Client: The target is the metallothiol transferase FosB from Alkalicoccobacillus. Where does my binder sit on it?

Target sequence: MIQGLGHITFSVTNMARSVRFYQAILGASPTVHGEKTAYFEVAGLWIALNLEDGIPRKDIYDSYTHVAFSVRSQDLTRLRLLLESIDADILPGRNRSVEGEGDSIYFRDPDGHLLEFHTGNITQRKEHYKKTNPSLLTNFND

Starting binder: MTKKEKKERKKLKKRLKKNYKNFVKAVKALPDDPELNYNLIKGVGLYLITEYYEAIGDEKKAKKYSKKFSKQFAKVQAIQNQ

Predicted structure:
Amino acid sequence: MIQGLGHITFSVTNMARSVRFYQAILGASPTVHGEKTAYFEVAGLWIALNLEDGIPRKDIYDSYTHVAFSVRSQDLTRLRLLLESIDADILPGRNRSVEGEGDSIYFRDPDGHLLEFHTGNITQRKEHYKKTNPSLLTNFND
Amino acid sequence: MTKKEKKERKKLKKRLKKNYKNFVKAVKALPDDPELNYNLIKGVGLYLITEYYEAIGDEKKAKKYSKKFSKQFAKVQAIQNQ
């Protein structure tokens, strides 16, 4: 049986640049930091960076595939200001400041990987669907 | 100075001007928390200084300020986690 999420690995082209970026946005220092590998341990997550230079990066920008980090609503303004201050690639908002869906900031890391700060959760989202599109819900146990 | 070098200098100046504008805008909008704000502003400053030295190819200074940045953001994290 799956025990949980083990880790997430990001392929990066410049280790020093990416370690700097992830230290800023995760608010955590790396616990492993070498020339080709860096690990962050934060909020029960293992985030890995692997150095891979010389590979194409264009297709990353064509996909909605992303990682969302859960954050508190009260921290979202400071996190947006942090991203702006380091000139991060912040995407145009999807304006989801509805109570049922939470709020989000979408941005890219230095290599184009899509990331999100998100204040909602799956319970909140399912309650929202009960009101707006209940056909999406699967109820095996009542 | 070559045509290529003039173009690269113009791109760097444009990026630095954008970084300055974004930094000022962010600082003006910070919540009222002077201890956290001071340390965060210092950390972001070190981030931008490191990127500048990387952009002009000064590896020695880039490494120096990268270490200062890492120490400063570890301090920011400690304050935020109190």

Consultant: Your 82-residue, three-helix minibinder covers a patch of target helices and loops spanning Arg20, Gly27, Leu81 and Asp87. All structures and outcomes here come from computation, not from experiment. Each candidate is compared with the parent, the best design so far.

Client: What is the expected effect of E54Q on binding?

Consultant: It is expected to diminish binding greatly. Binder Glu54, in helix 2, forms a salt bridge with target Arg20. Glutamine has a similar size but no charge, and the candidate finds no reliable pose, suggesting that the charge matters.

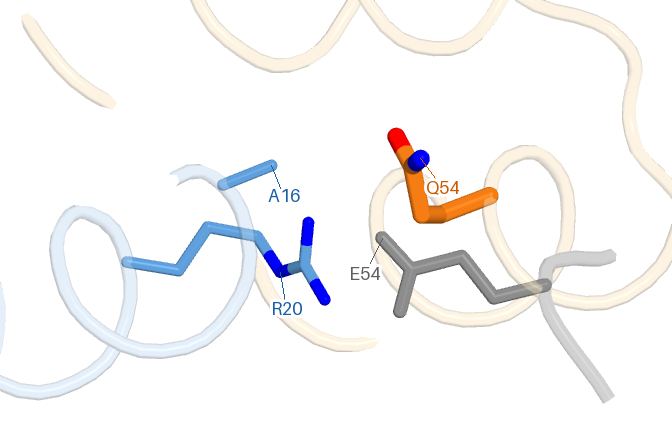
E54Q near target Ala16 and Arg20, with the old side chain gray, the new one orange and target residues blue. The close-ups each come from a single predicted structure, whose polar contacts are dashed; the text follows the consensus of the predictions, so the two can differ.

Client: Does Y47F bind more tightly or more loosely than the parent?

Consultant: Far more loosely, by prediction. Binder Tyr47, in helix 2, rests against target Arg20, Phe21, Ala24 and Ile86. Removing its hydroxyl leaves no convincing complex, although those packing contacts don't explain why.

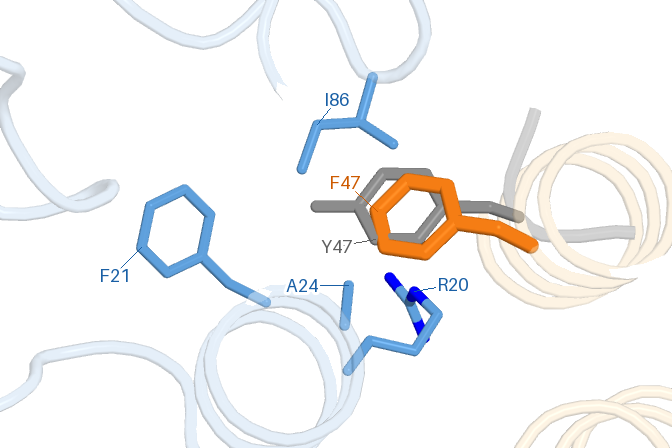
Y47F beside target Arg20, Phe21, Ala24 and Ile86.

Client: Does the binder bind better with Y47W?

Consultant: No, it is predicted to be much worse, with no dependable placement on the target. The larger ring may fit poorly where tyrosine lies between the target helices.

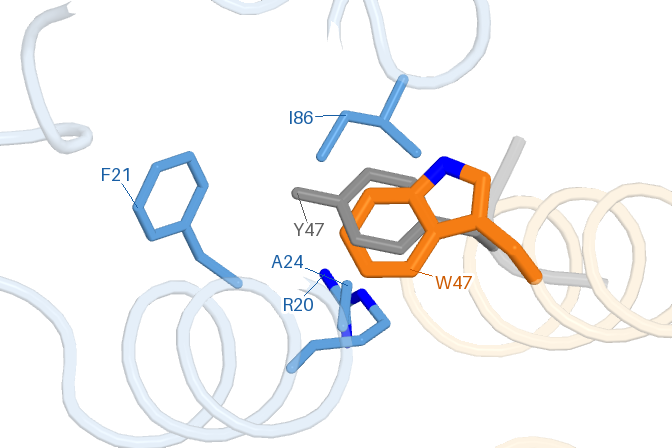
Y47W beside target Arg20, Phe21, Ala24 and Ile86.

Client: Will the target be bound less tightly after A29L+E54D+F73A+Q77L?

Consultant: Yes, far less tightly in the model, and no clear pose emerges. In the parent, Ala29 touches target Leu81, Glu54 pairs with target Arg20, Phe73 covers target Gln23, Ala24 and Leu82, and Gln77 hydrogen-bonds to target Gly27. With all four altered, none can be singled out.

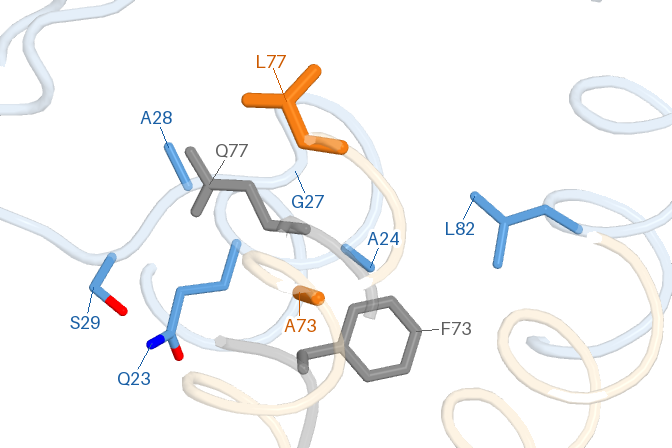
F73A+Q77L near target Gln23, Ala24, Gly27 and Leu82.

Client: Does E51Y make the binder stickier?

Consultant: No, it is predicted to be much less sticky, without a settled pose. Binder Glu51 also forms a salt bridge with target Arg20, which a bulky neutral ring presumably cannot replace.

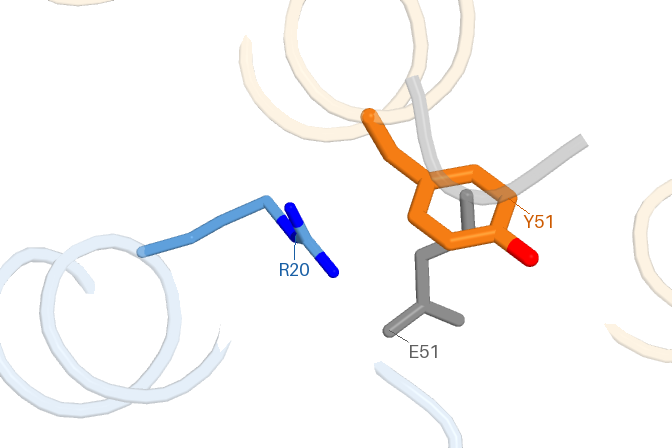
E51Y beside target Arg20.

Client: With R15N+L30A+L48F+E51D, does it become less sticky?

Consultant: No, it is predicted to become far stickier, and this is the new parent. Binder Phe48 packs against target Ser85 and Ile86, which leucine only grazes, while the shorter Asp51 keeps the bridge to target Arg20. Binder positions 15 and 30 remain marginal contacts. Elsewhere, binder Asp33 gains a bridge to target Arg78, and binder Asn22 moves its hydrogen bond from target Asp87 to Ser85. The credit belongs to the set.

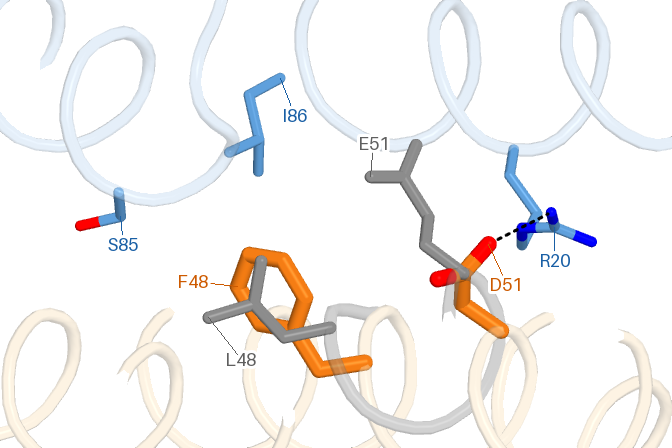
L48F+E51D near target Arg20, Ser85 and Ile86.

Client: What effect should I expect from A30D?

Consultant: Diminished binding is expected. In the binder's loop, aspartate turns a faint contact with target Arg78 into a salt bridge, but helix 1 loses the links from Lys18 to target Asp87 and from Asn22 to target Ser85. The losses may outweigh the gains.

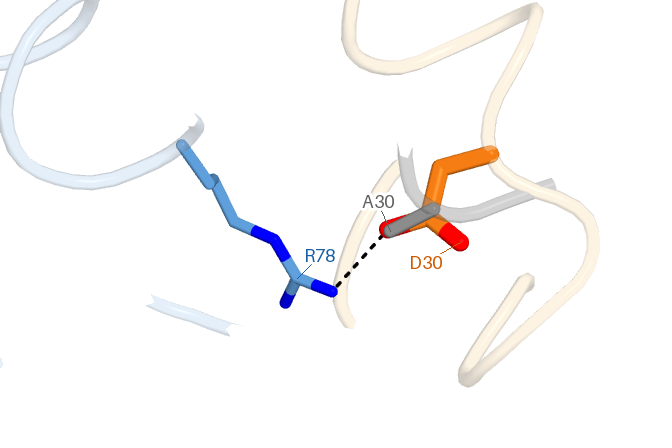
A30D beside target Arg78.

Client: Is N15R+F48L+F69L+A78K tighter or looser than the parent?

Consultant: Tighter, as modelled, so it is carried forward. The restored binder Arg15 bridges to target Asp87, and binder Asn19 gains hydrogen bonds nearby, while binder Lys18 loses its bridge. Binder Leu48 only brushes target Ser85, Leu69 keeps target Arg20 but releases Gln23, and binder position 78 still has no lasting contact. No mutation's share is isolated.

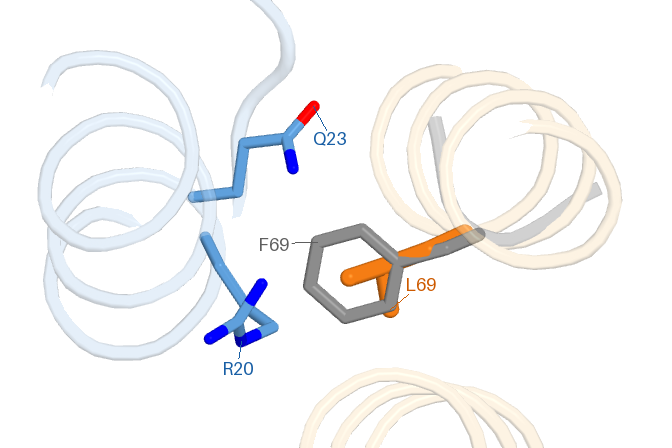
F69L near target Arg20 and Gln23.

Client: Is binding better with F23L?

Consultant: No, it is computed to be worse. Binder Phe23, in helix 1, lies against target Leu81, Leu82 and Ser85. Leucine scarcely reaches that serine and the pose shifts, so it probably fills the space too poorly.

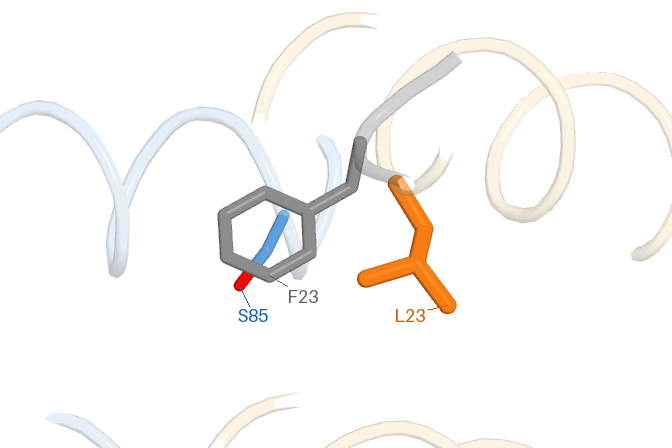
F23L near target Ser85, with the old binder overlaid on the new pose.

Client: Is the target held less tightly after F23D+E54R+F73M+A74Q?

Consultant: Yes, far less tightly by prediction, and in a different pose. Binder Asp23 trades packing for a bridge to target Arg80, and position 54 leaves target Arg20 for Glu84. Binder Met73 moves to target Leu81 and Ser85, while position 74 loses its bond to target Ser29. The changed charges plausibly disfavor the original arrangement.

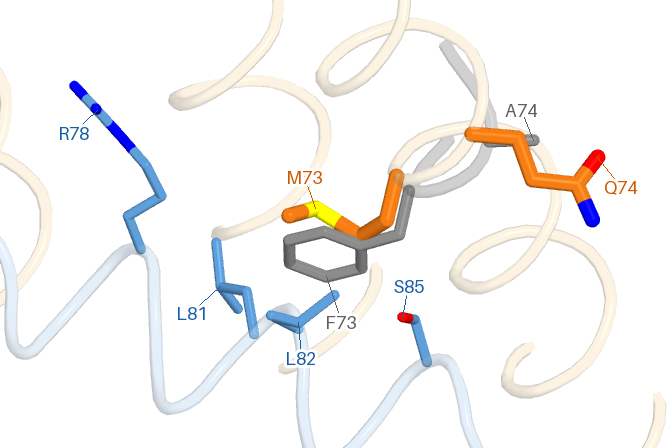
F73M+A74Q near target Leu81 and Ser85, with the old binder overlaid on the new pose.

Client: Does L69Y make it stickier?

Consultant: No, less sticky in the model. Binder Leu69, in helix 3, touches target Arg20. Tyrosine keeps that, reaches target Gln23 and hydrogen-bonds to the target backbone at Arg20 and Ala24. Binder Phe73 does lose target Ala28, but the contacts don't clearly explain the decline.

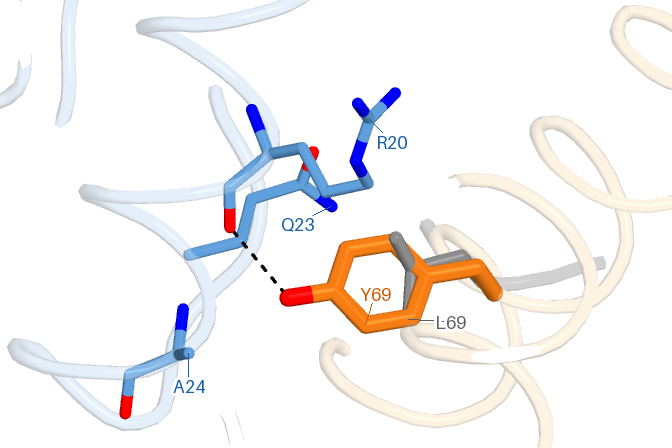
L69Y beside target Arg20, Gln23 and Ala24.

Client: Does it become less sticky with F23W+L40W+Y47W+F73V?

Consultant: Yes, much less sticky, by prediction. Binder Trp40 adds target Leu82 and Trp47 bonds to the backbone of target Arg20, but Trp23 hardly meets the target and Val73 gives up target Gln23 and Ala24. Bulk in the wrong places may disturb the fit.

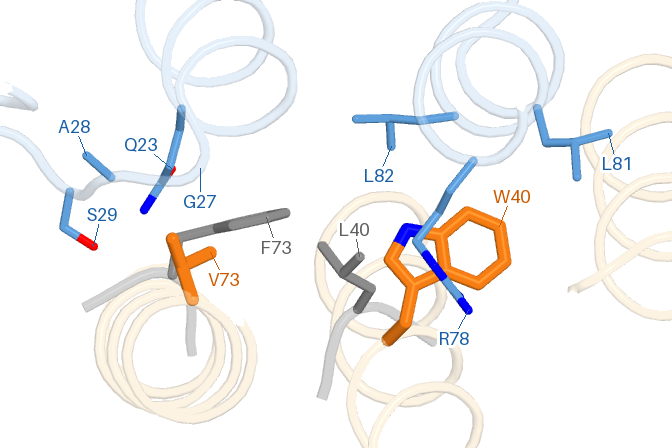
F73V+L40W near target Gly27, Ala28, Arg78 and Leu82.

Client: What is D51K expected to do?

Consultant: It is expected to diminish binding sharply, leaving no credible pose. Binder Asp51 pairs with target Arg20, whereas lysine would likely repel it. Both acids make that bridge, and both tyrosine and lysine fare badly, which points to negative charge.

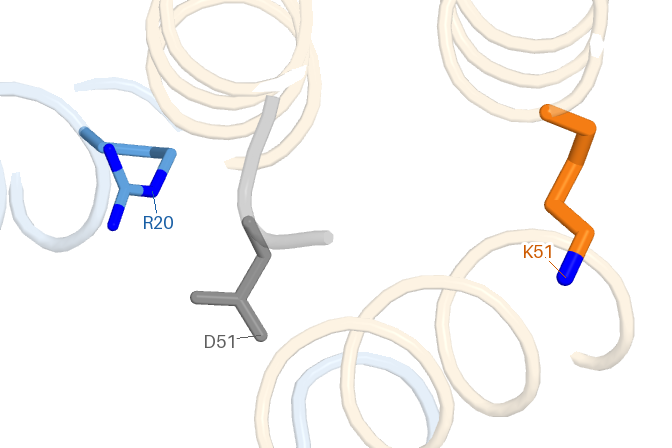
D51K beside target Arg20, with the candidate overlaid on the parent's pose.

Client: Does Y47Q+T50D+E54L+Q80L bind more tightly or more loosely?

Consultant: Far more loosely, as computed, with no trustworthy complex. The parent's Tyr47, Thr50 and Glu54 all meet target Arg20, and Gln80 bonds to the backbone of target Gly27. The new acid apparently cannot offset the other changes.

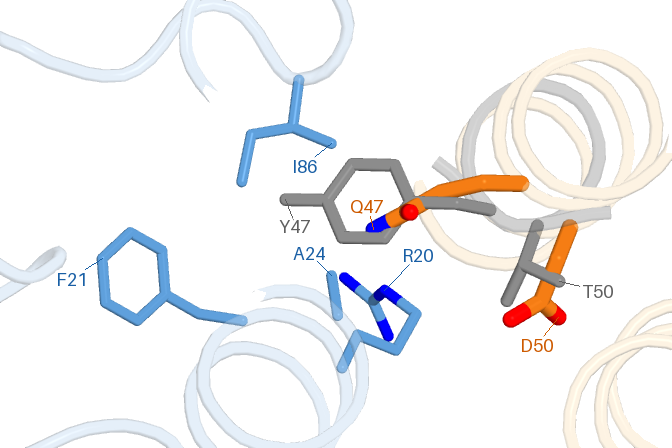
Y47Q+T50D near target Arg20, Phe21, Ala24 and Ile86.

Client: Does Y47F+L69D+F73S+Q77W bind better?

Consultant: No, it is predicted to be far worse and cannot be placed reliably. Polar side chains replace binder Leu69 and Phe73, which both provide packing. Tryptophan replaces binder Gln77, whose amide bonds to the target backbone at Ser29 and Glu41. Y47F is already harmful alone in the starting design, so the others' cost is unclear.

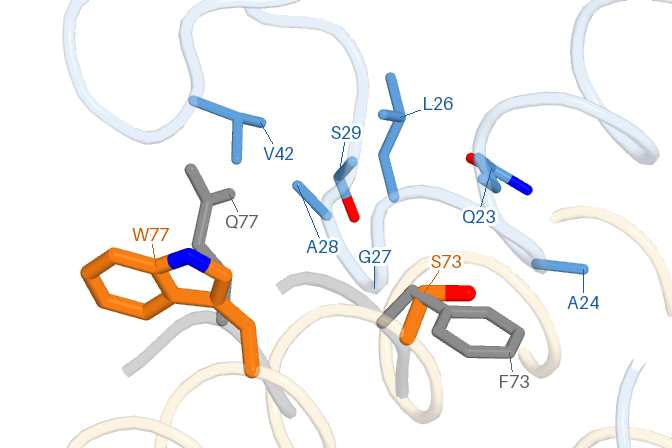
Q77W+F73S near target Gln23, Ala24, Gly27 and Ser29.

Client: Will binding be less tight after N19R+Y47W+V76I+Q77K?

Consultant: Yes, far less tight by prediction, with no well-defined pose. In the parent, Asn19 bonds to target Ser85 and Asp87, while Val76 and Gln77 meet the target's Gly27 loop. Long positive side chains may substitute poorly for the amides, though Y47W alone could account for the result.

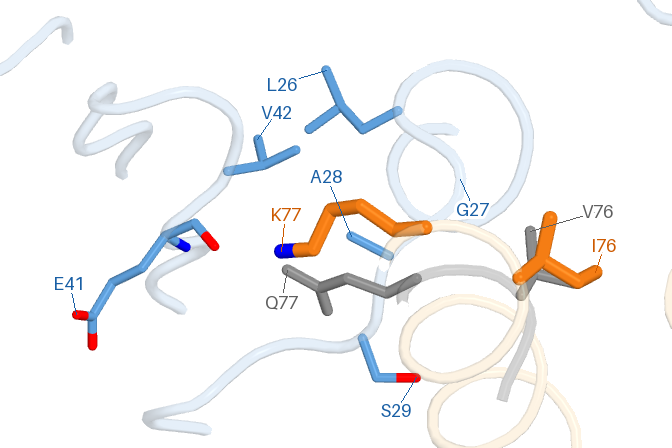
Q77K+V76I near target Gly27, Ser29 and Glu41, with the candidate overlaid on the parent's pose.

Client: Is the binder stickier with R9Y?

Consultant: Yes, it is modelled as stickier and becomes the parent. Neither residue at this helix 1 position keeps contact with the target, so the effect appears indirect. Binder Lys18 gains bonds to target Glu84 and Asp87, and binder Asn22 to target Leu81, while binder Asn19 loses hydrogen bonds. Why they rearrange is unclear.

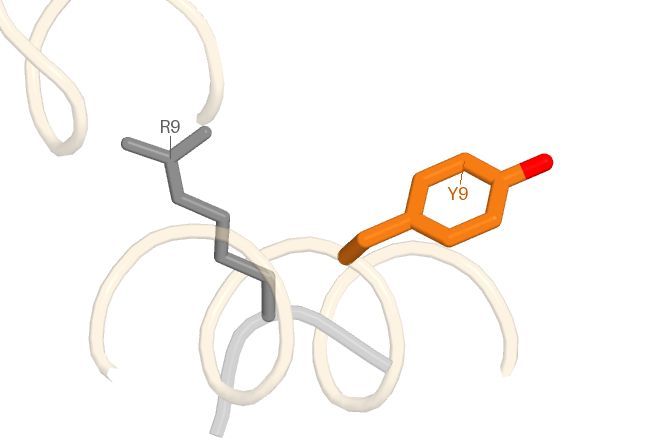
R9Y with the old binder overlaid on the new pose and no target residue close enough to draw.

Client: Does R15K leave it less sticky?

Consultant: Yes, less sticky, by prediction. Binder Lys15 keeps the salt bridge to target Asp87 but lacks arginine's hydrogen bond to the backbone of target Ile86. Arginine's branched tip may serve both partners better.

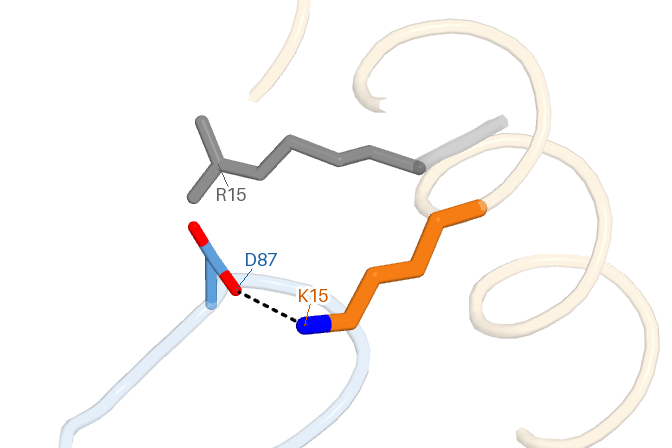
R15K beside target Asp87, with the old binder overlaid on the new pose.

Client: What is the expected effect of R15E+F73M+A74P+Q80E?

Consultant: Greatly diminished binding is expected. Binder Glu15 loses target Ile86 and Asp87, and binder Glu80 trades a bond to target Gly27 for a place near the like-charged target Asp75. Binder Met73 keeps phenylalanine's partners and Pro74 settles against target Ser29, so the charges are the likelier cause.

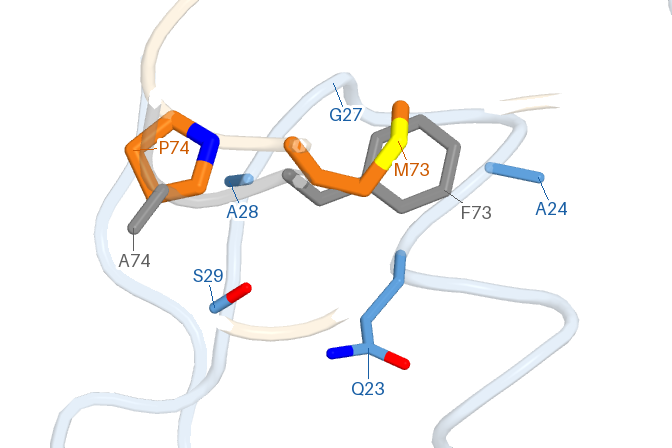
F73M+A74P near target Gln23, Ala24, Gly27, Ala28 and Ser29.

Client: Which design is best overall?

Consultant: The R9Y candidate, predicted to bind far better than the start, with a confident interface. Its net mutations are R9Y+L30A+E51D+F69L+A78K.

Final binder: MTKKEKKEYKKLKKRLKKNYKNFVKAVKAAPDDPELNYNLIKGVGLYLITDYYEAIGDEKKAKKYSKKLSKQFAKVQKIQNQ

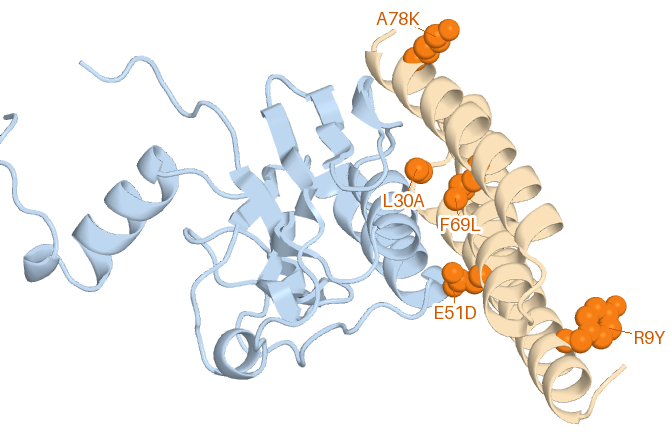
The final complex, with the target pale blue, the binder pale orange and side chains that differ from the start as orange spheres.

Client: What does this target want from a binder?

Consultant: The predictions favor surrounding target Arg20 with acids at binder positions 51 and 54 and tyrosine at 47. Along helix 1, they favor arginine at 15, reaching target Asp87 and the adjacent backbone, and phenylalanine over leucine at 23. In helix 3, leucine does better than tyrosine at 69. Binder Phe73 packs over the target's Gly27 loop and Gln77 and Gln80 hydrogen-bond to it, though support for these three comes only from combined mutations.

They disfavor neutralizing or reversing the acids facing target Arg20, swapping binder Tyr47 even for another aromatic, and probably placing acids near target Asp75 or Asp87. An added salt bridge or hydrogen bond, as at binder positions 30 and 69, can still come with a weaker predicted interface.